# Reshaping a nanobody against elongation factor 1-beta

The target is elongation factor 1-beta.

Target sequence: MGKVAMNIKIMPCSAEIDIEKLSEEIKKTVEVKDLKIEPIAFGLKAIKILVIVDDSEGSEKIENKIKSVKGVGEVEIESVTLL

Starting nanobody, numbered sequentially along its chain: QVQLVESGGGLVQAGGSLRLSCAASGRISSVDSIGWFRQAQGKEREFVATIKWSSGTIYYTNSVKGRFTISRDDATNTVYLQMNSLKPEDTAIYYCAASNDPRFNRAFRVDAYAYWGQGTQVTVSS

Backbone model:
């Protein structure tokens, strides 16, 4: 078992960011197994993704890839499942 | 020094639920994660679930994902393991454990945990 599943929450850097366009750019950047958009508050939405990575890697690699996408504000790993 | 006291174990029918509690005391500010391991008779101690104290990130082993939920109460320094849809193969001594190792891939490893409770028995009958 060398894989982990990560549930990651992605916040846009401002409410003015087109969340649909941002989600498409994230899909181009990382291989997601699932993606959903959830409202948070006051018109602000979050993108939640599921990715599978090797458990020997630190989380920083995937976090940095996601942060490199224009319009991404915060990246938070909510849960990890050892497969 | 950190002290961990488990409670909530017992005998339950398959499909039932139990909630385990782990009360932590001592130098808790130095702890990076608190979680649960289990040991079935004749087997090695295995990872179940843990929570990173600073970030709130939650870790599970695959066999319990969707059935078990780990949570914490910061006001009482207590970590809970809600165990639903219990199966006979969940029968084990459940141990609360704490680690001050911040590394991402060490959260699953027994040898990363320096502090251990005395364990609480969970028995799931068919």
């Amino acid at each position: 078992m060398g894989k982990v599943a990560m549930n990651i929450k992605i916040m846009p850097c401002s409410a003015e960011i087109d969340i649909e366009k941002l989600s498409e750019e994230i899909k181009k950047t990382v291989e997601v197994k699932d993606l959903k958009i959830e409202p948070i508050a006051f018109g602000l939405k979050a993108i939640k993704i599921l990715v599978i990575v090797d458990d020997s890697e630190g989380s920083e690699k995937i976090e940095n890839k996601i942060k490199s996408v224009k319009g991404v504000g915060e990246v938070e790993i909510e849960s990890v499942t050892l497969l | 020094q950190v002290q961990l006291v488990e409670s909530g174990g017992g005998l339950v029918q398959a499909g039932g639920s139990l909630r385990l509690s782990c009360a932590a005391s001592g130098r808790i500010s130095s702890v990076d994660s608190i979680g649960w391991f289990r040991q079935a008779q004749g087997k090695e101690r295995e990872f179940v679930a843990t929570i990173k104290w600073s970030s709130g990130t939650i870790y599970y082993t695959n066999s319990v994902k969707g059935r078990f939920t780990i949570s914490r109460d910061d006001a009482t320094n207590t970590v809970y393991l809600q165990m639903n849809s219990l199966k006979p193969e969940d029968t084990a001594i459940y141990y609360c454990a704490a680690s001050n190792d911040p590394r991402f891939n060490r959260a699953f490893r027994v040898d990363a945990y320096a502090y251990w409770g005395q364990g609480t028995q969970v028995t799931v009958s068919s």

Nothing here is measured: every structure and every effect on binding is a computed prediction.

## Variant 1

Problem: If the binder receives Thr57Lys, Ile58Leu and Phe104Tyr, does binding go down?

Solution: Yes, predicted binding drops sharply. In the baseline, here the starting design, binder Thr57 hydrogen-bonds to the backbone of target Ile77, and binder Ile58 pairs backbones with target Glu78 and Val80. Binder Phe104 rests against target Val4, Met6, Ser59 and Val80. The variant cannot be placed reliably, and no single replacement can be blamed.

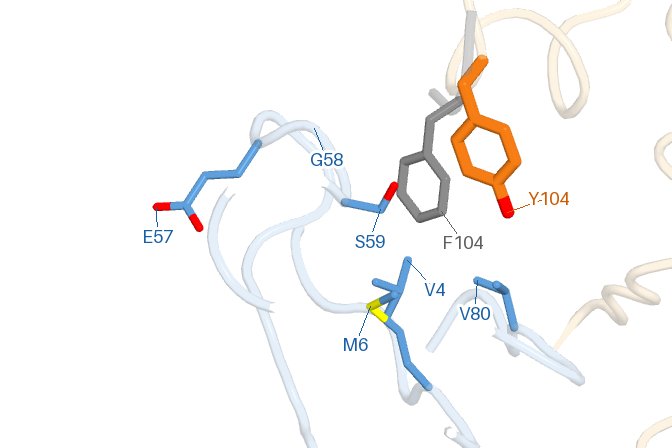
Phe104Tyr overlaid on the baseline pose, with the old side chain gray, the new one orange, and target residues including Val4, Met6 and Val80 blue. These views use one predicted model apiece and draw its polar contacts as dashes; a bond that most other predictions lack is treated as absent in the text.

## Variant 2

Problem: Does Phe104Pro make the binder less effective?

Solution: Yes, it is predicted to be less effective. Proline keeps none of this CDR3 ring's steady contacts, and binder Phe108 loses target Val80. This largely nonpolar patch probably needs a bulky hydrophobic partner.

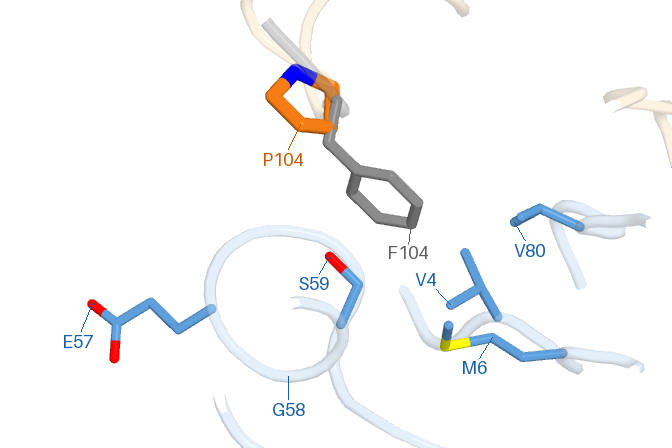
Phe104Pro beside target Val4, Met6, Ser59 and Val80.

## Variant 3

Problem: Might a binder with Tyr59Gln and Phe104Leu bind more poorly?

Solution: Yes, much poorer binding is expected. Both original rings touch target Val80, and without them no dependable pose emerges. Lost aromatic surface is a plausible cause, though the two effects cannot be separated.

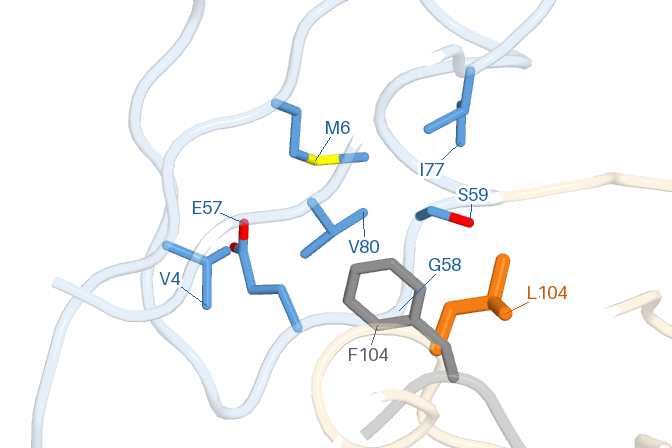
Phe104Leu beside target Val4, Met6, Ile77 and Val80.

## Variant 4

Problem: Determine whether binding rises after Ser33Asn and Asp111Glu in the binder.

Solution: No, predicted binding stays about flat, and the baseline is kept. Neither position steadily touches the target, before or after. Elsewhere, binder Phe104 gains target Gly58, while binder Phe108 trades target Val80 for Asp55.

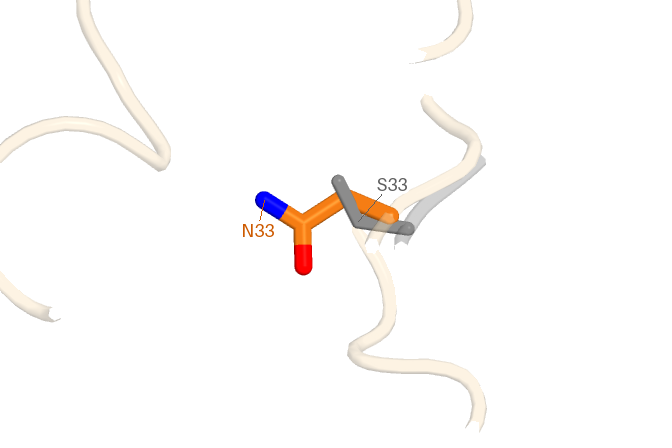
Ser33Asn, with no target residue close enough to draw.

## Variant 5

Problem: What is the verdict on binder Thr57Asp?

Solution: Unfavorable, with far weaker predicted binding. Threonine offers target Ile77 both packing and a hydrogen bond, whereas the variant has no reliable pose. Aspartate is charged and lacks threonine's hydroxyl and methyl groups, which may explain the loss.

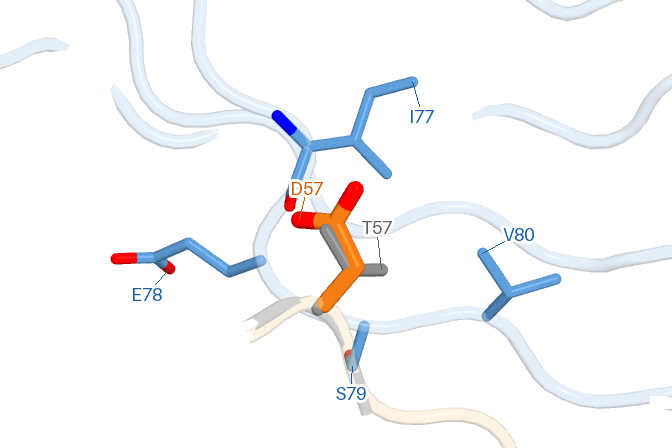
Thr57Asp overlaid on the baseline pose, near target Ile77 through Val80.

## Variant 6

Problem: What verdict would you give binder Asn105Tyr?

Solution: Unfavorable; modelled binding falls steeply. Asparagine only grazes target Asp55 and Ser56, yet tyrosine leaves the pose uncertain. Such light contacts do not explain so large an effect.

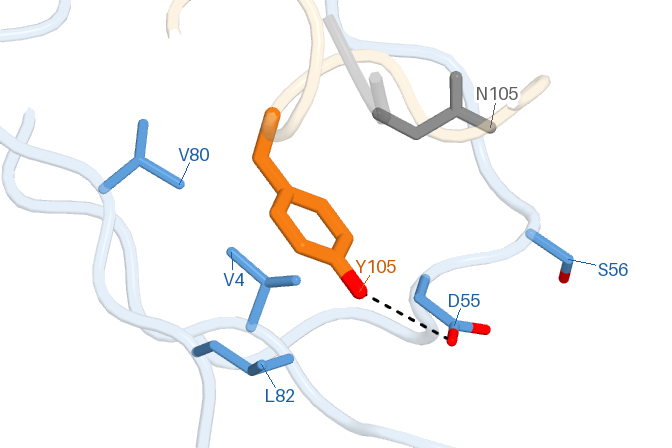
Asn105Tyr near target Asp55, Ser56 and Leu82.

## Variant 7

Problem: If the binder receives Tyr59Trp, does binding go down?

Solution: No, predicted binding goes up, and Tyr59Trp joins the baseline. Both rings lie against target Val80, but the larger indole may cover it better. Binder Phe104 also gains target Gly58, while binder Phe108 leaves target Val4 and Val80 and meets Asp55.

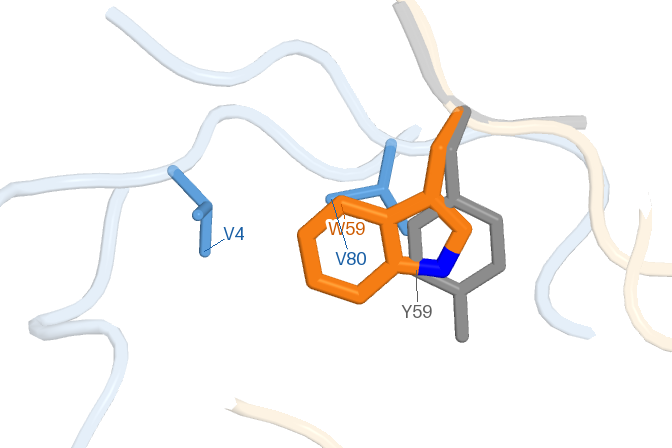
Tyr59Trp beside target Val4 and Val80.

## Variant 8

Problem: Does Ile58Phe make the binder less effective?

Solution: Yes, it is predicted to be far less effective. Isoleucine's backbone hydrogen-bonds to target Glu78 and Val80, whereas phenylalanine yields no trustworthy pose. The bulky ring may disturb this strand pairing.

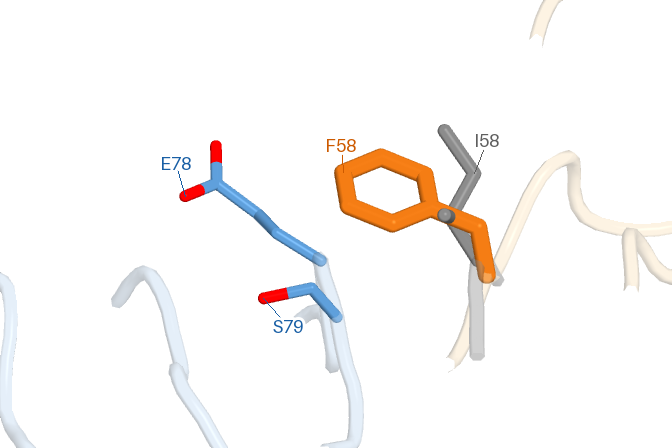
Ile58Phe overlaid on the baseline pose, near target Glu78 and Ser79.

## Variant 9

Problem: Might a binder with Gly56Leu, Thr57Val and Phe108Trp bind more poorly?

Solution: Yes, far poorer binding is expected. Binder Leu56 loses glycine's faint contact with target Glu78. Binder Val57, lacking a hydroxyl, loses its hydrogen bond and only brushes target Ile77 and Val80, while binder Ile58 loses its bond to target Glu78. Binder Trp108 keeps target Asp55 and Leu82. This suggests a frayed CDR2 pairing, although no replacement is isolated.

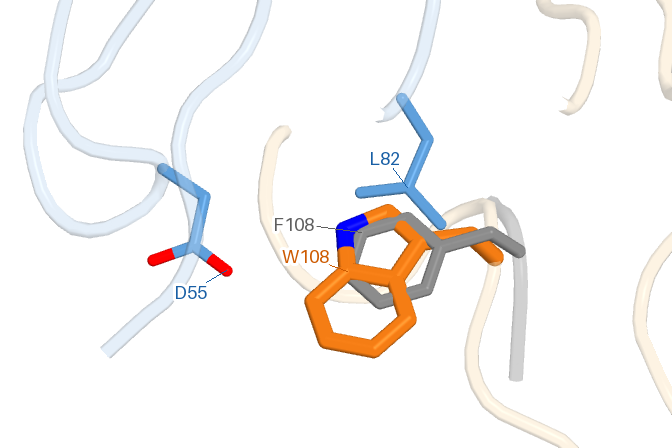
Phe108Trp beside target Asp55 and Leu82.

## Variant 10

Problem: Determine whether binding rises after Ile58Glu and Phe108Ala in the binder.

Solution: No, computed binding falls sharply. The original isoleucine pairs with target Glu78 and Val80, and the phenylalanine touches target Asp55 and Leu82. With no reliable pose for the variant, contacts cannot show whether one replacement or their combination is responsible.

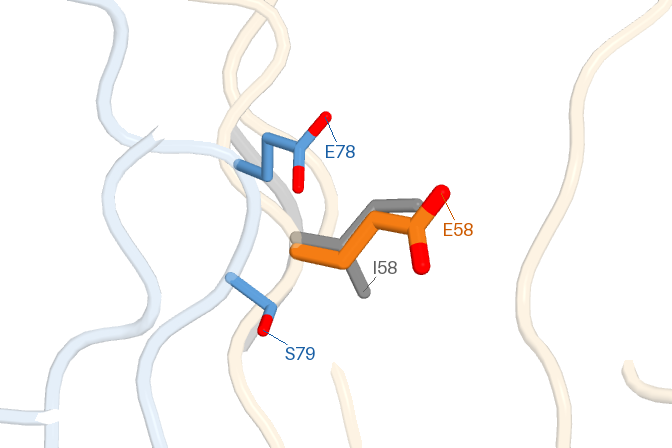
Ile58Glu overlaid on the baseline pose, near target Glu78 and Ser79.

## Variant 11

Problem: What is the verdict on binder Trp59Tyr with Asn105Gly?

Solution: Unfavorable, with much weaker predicted binding. Tyrosine still touches target Val80, glycine grazes target Asp55 but no longer Ser56, and binder Phe108 regains target Val4. These small shifts explain little. Undoing Variant 7 probably costs something, and glycine may loosen CDR3.

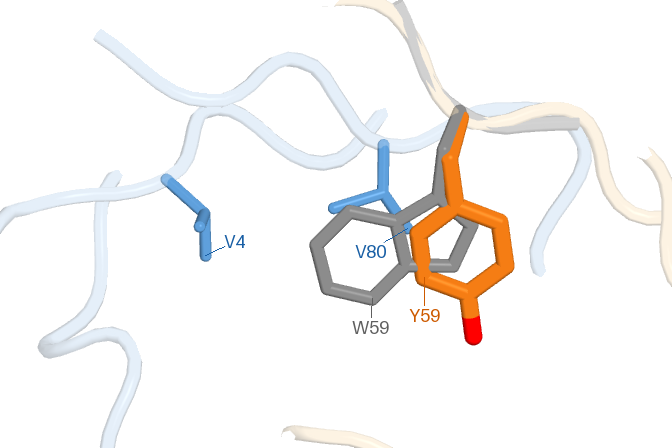
Trp59Tyr beside target Val4 and Val80.

## Variant 12

Problem: What verdict would you give binder Ser33Asp?

Solution: Unfavorable; predicted binding goes down. Neither residue at this CDR1 position makes a lasting target contact, but binder Phe104 loses target Val4, so the effect is presumably indirect.

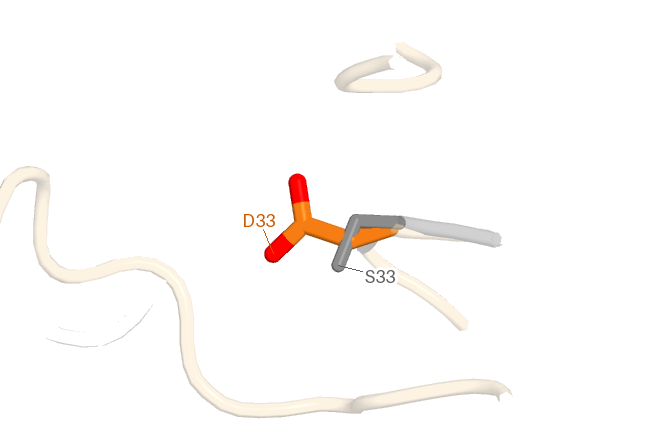
Ser33Asp, with no target residue near enough to show.

## Variant 13

Problem: If the binder receives Ser54Lys, does binding go down?

Solution: Yes, modelled binding drops heavily. The serine has no steady target partner, yet the lysine variant cannot be placed with confidence. The contacts offer no explanation.

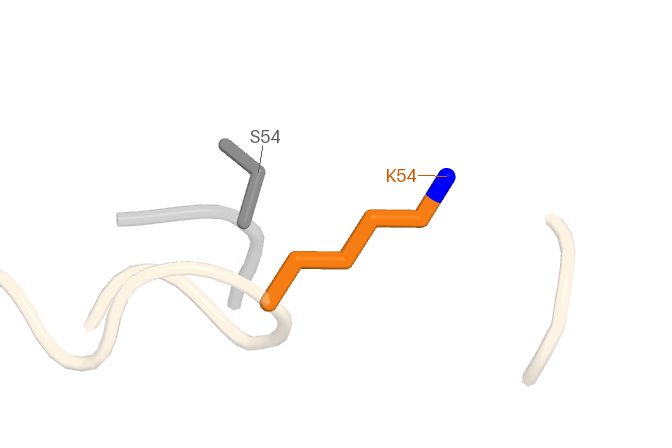
Ser54Lys overlaid on the baseline pose, with no target residue close enough to draw.

## Variant 14

Problem: Do Ile58Tyr and Asn105Tyr make the binder less effective?

Solution: Yes, it is predicted to be much less effective. Isoleucine's pairing with target Glu78 and Val80 and asparagine's light touch on target Asp55 and Ser56 give way to an uncertain pose. This echoes Variants 6 and 8, where a ring at either position is costly alone.

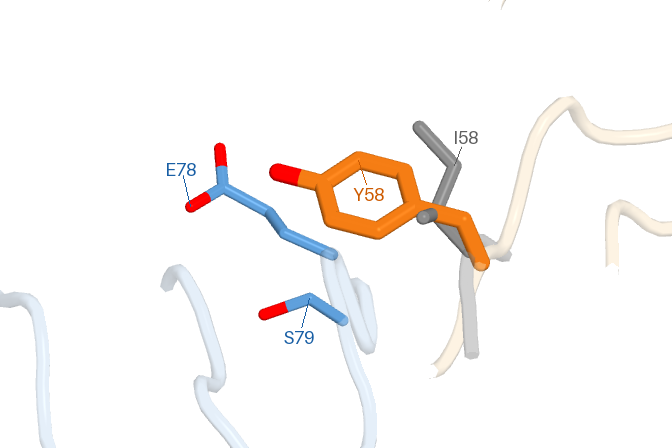
Ile58Tyr overlaid on the baseline pose, near target Glu78 and Ser79.

## Variant 15

Problem: Might a binder with Thr57Pro, Trp59Asp and Phe104Tyr bind more poorly?

Solution: Yes, far poorer binding is expected, and no dependable pose emerges. Proline removes the hydroxyl near target Ile77, aspartate replaces a ring on target Val80 with a charge, and tyrosine adds polarity near target Val4 and Met6. Any of these could contribute.

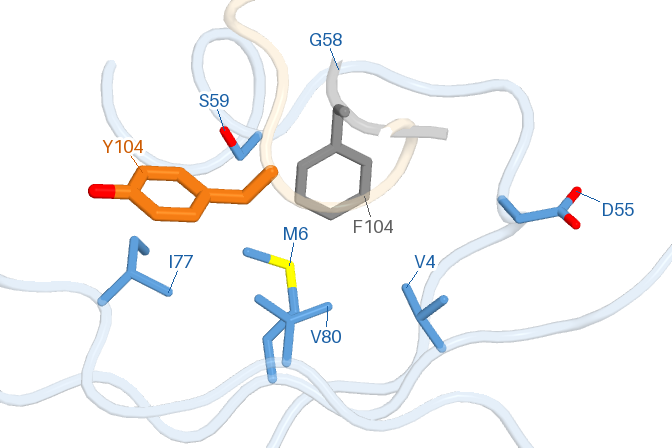
Phe104Tyr near target Val4, Met6, Gly58 and Val80.

## Variant 16

Problem: Determine whether binding rises after binder Ile58Asn.

Solution: No, predicted binding falls steeply. The backbone pairing with target Glu78 and Val80 gives way to an unreliable pose. Asparagine favors strand geometry less than isoleucine does, which may be how a side chain affects these backbone bonds.

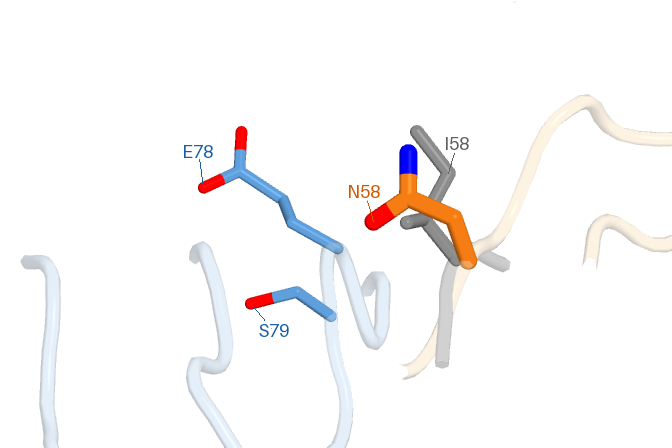
Ile58Asn overlaid on the baseline pose, near target Glu78 and Ser79.

## Variant 17

Problem: What is the verdict on binder Ile58Glu with Ala114Asn?

Solution: Favorable: predicted binding improves, and both replacements join the baseline. Glutamate preserves the backbone bonds to target Glu78 and Val80, while binder position 114 has no steady contact before or after. Target Ser79 gains packing from binder Thr57 and a hydrogen bond from binder Lys65, and binder Phe104 reaches target Asp55. The strand may sit more snugly, but neither replacement can be credited alone.

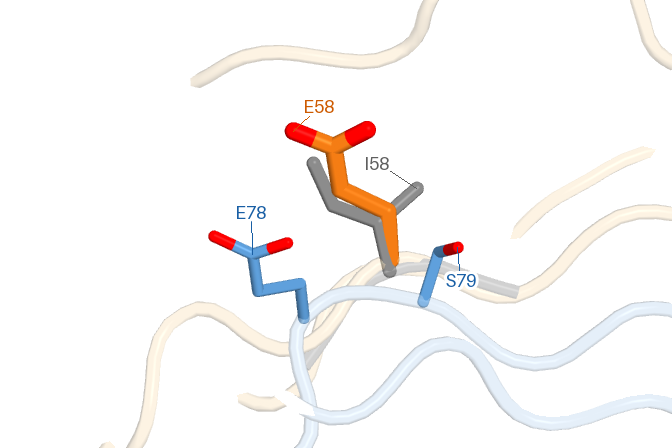
Ile58Glu beside target Glu78 and Ser79.

## Variant 18

Problem: What verdict would you give Asn100Arg, Phe108Ala and Asp111Glu in the binder?

Solution: Favorable; predicted binding goes up, and all three enter the baseline. Binder positions 100 and 111 still make no steady contact. Alanine loses target Asp55 but keeps Leu82, which binder Phe47 and Trp59 now also touch, perhaps because the smaller residue makes room. Binder Thr57 loses target Ser79, and binder Asn62 loses target Leu83. Binder Glu58 and Ala108 fare badly together in Variant 10, so their effect seems to depend on the surrounding sequence.

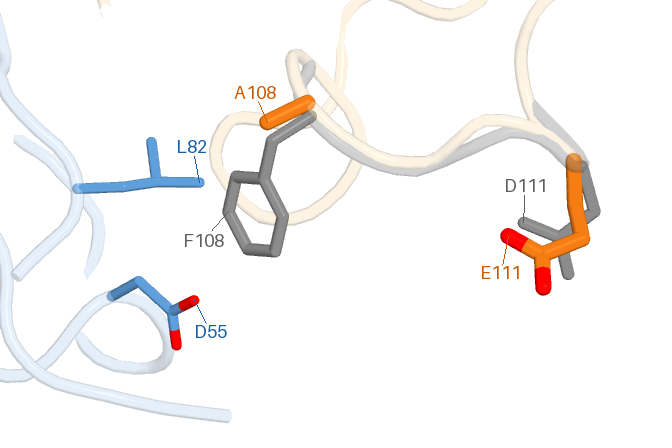
Phe108Ala and Asp111Glu, with target Asp55 and Leu82.

## Variant 19

Problem: If the binder receives Thr57Ile, Glu58Thr and Trp59Phe, does binding go down?

Solution: Yes, predicted binding drops. Isoleucine touches target Ile77 without the hydrogen bond, and phenylalanine keeps target Val80 but loses Leu82. Binder Phe104 trades target Val4 and Asp55 for Met6. Binder Thr58 retains the backbone pairing and adds a bond to target Glu78, apparently too little to compensate.

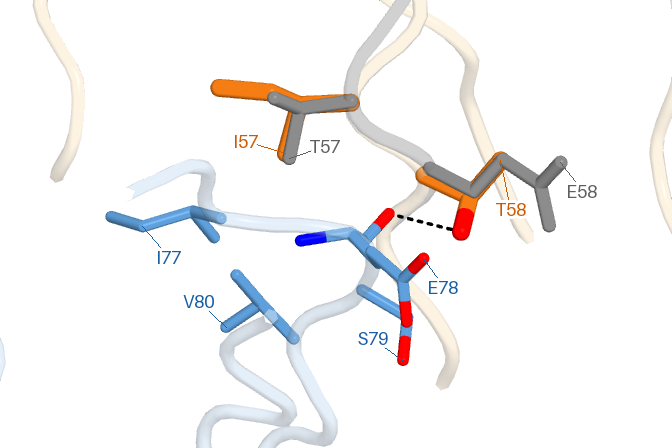
Glu58Thr and Thr57Ile beside target Ile77 through Val80.

## What this target wants

The best design is Variant 18, predicted to bind far better than the start. It carries Ile58Glu, Tyr59Trp, Asn100Arg, Phe108Ala, Asp111Glu and Ala114Asn.

Final sequence: QVQLVESGGGLVQAGGSLRLSCAASGRISSVDSIGWFRQAQGKEREFVATIKWSSGTEWYTNSVKGRFTISRDDATNTVYLQMNSLKPEDTAIYYCAASRDPRFNRAARVEAYNYWGQGTQVTVSS

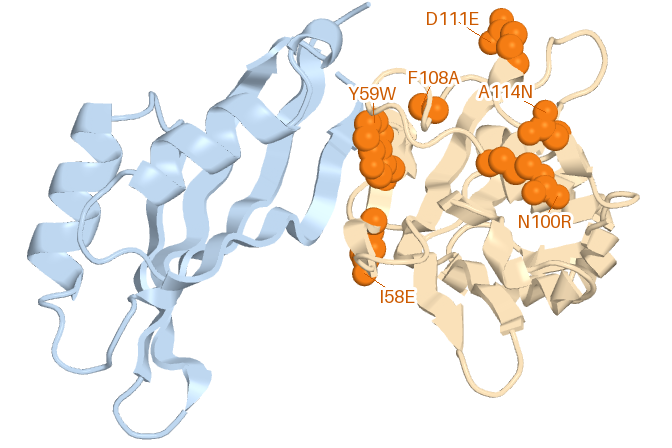
The final complex, with the target pale blue, the binder pale orange and side chains that differ from the start as orange spheres.

The predictions favor a binder that pairs with the target's strand, with the backbones of binder Glu58, Tyr60 and Asn62 bonding to target Glu78, Val80 and Leu82. Alongside, they favor threonine's hydroxyl at binder position 57, binder Lys65 reaching target Ser79, and a large ring at binder position 59, where tryptophan is the only improvement isolated on its own.

In the binder's CDR3, they favor hydrophobic Phe104 over target Val4 and Val80, and small, polar Asn105 beside target Asp55. Binder position 108 can shrink to alanine in the final sequence, where binder Phe47 and Trp59 help cover target Leu82.

Among single replacements in the binder, the predictions disfavor aspartate at 57, phenylalanine or asparagine at 58, proline at 104 and tyrosine at 105. They also disfavor aspartate at 33 and lysine at 54, although the original serines make no steady contact with the target.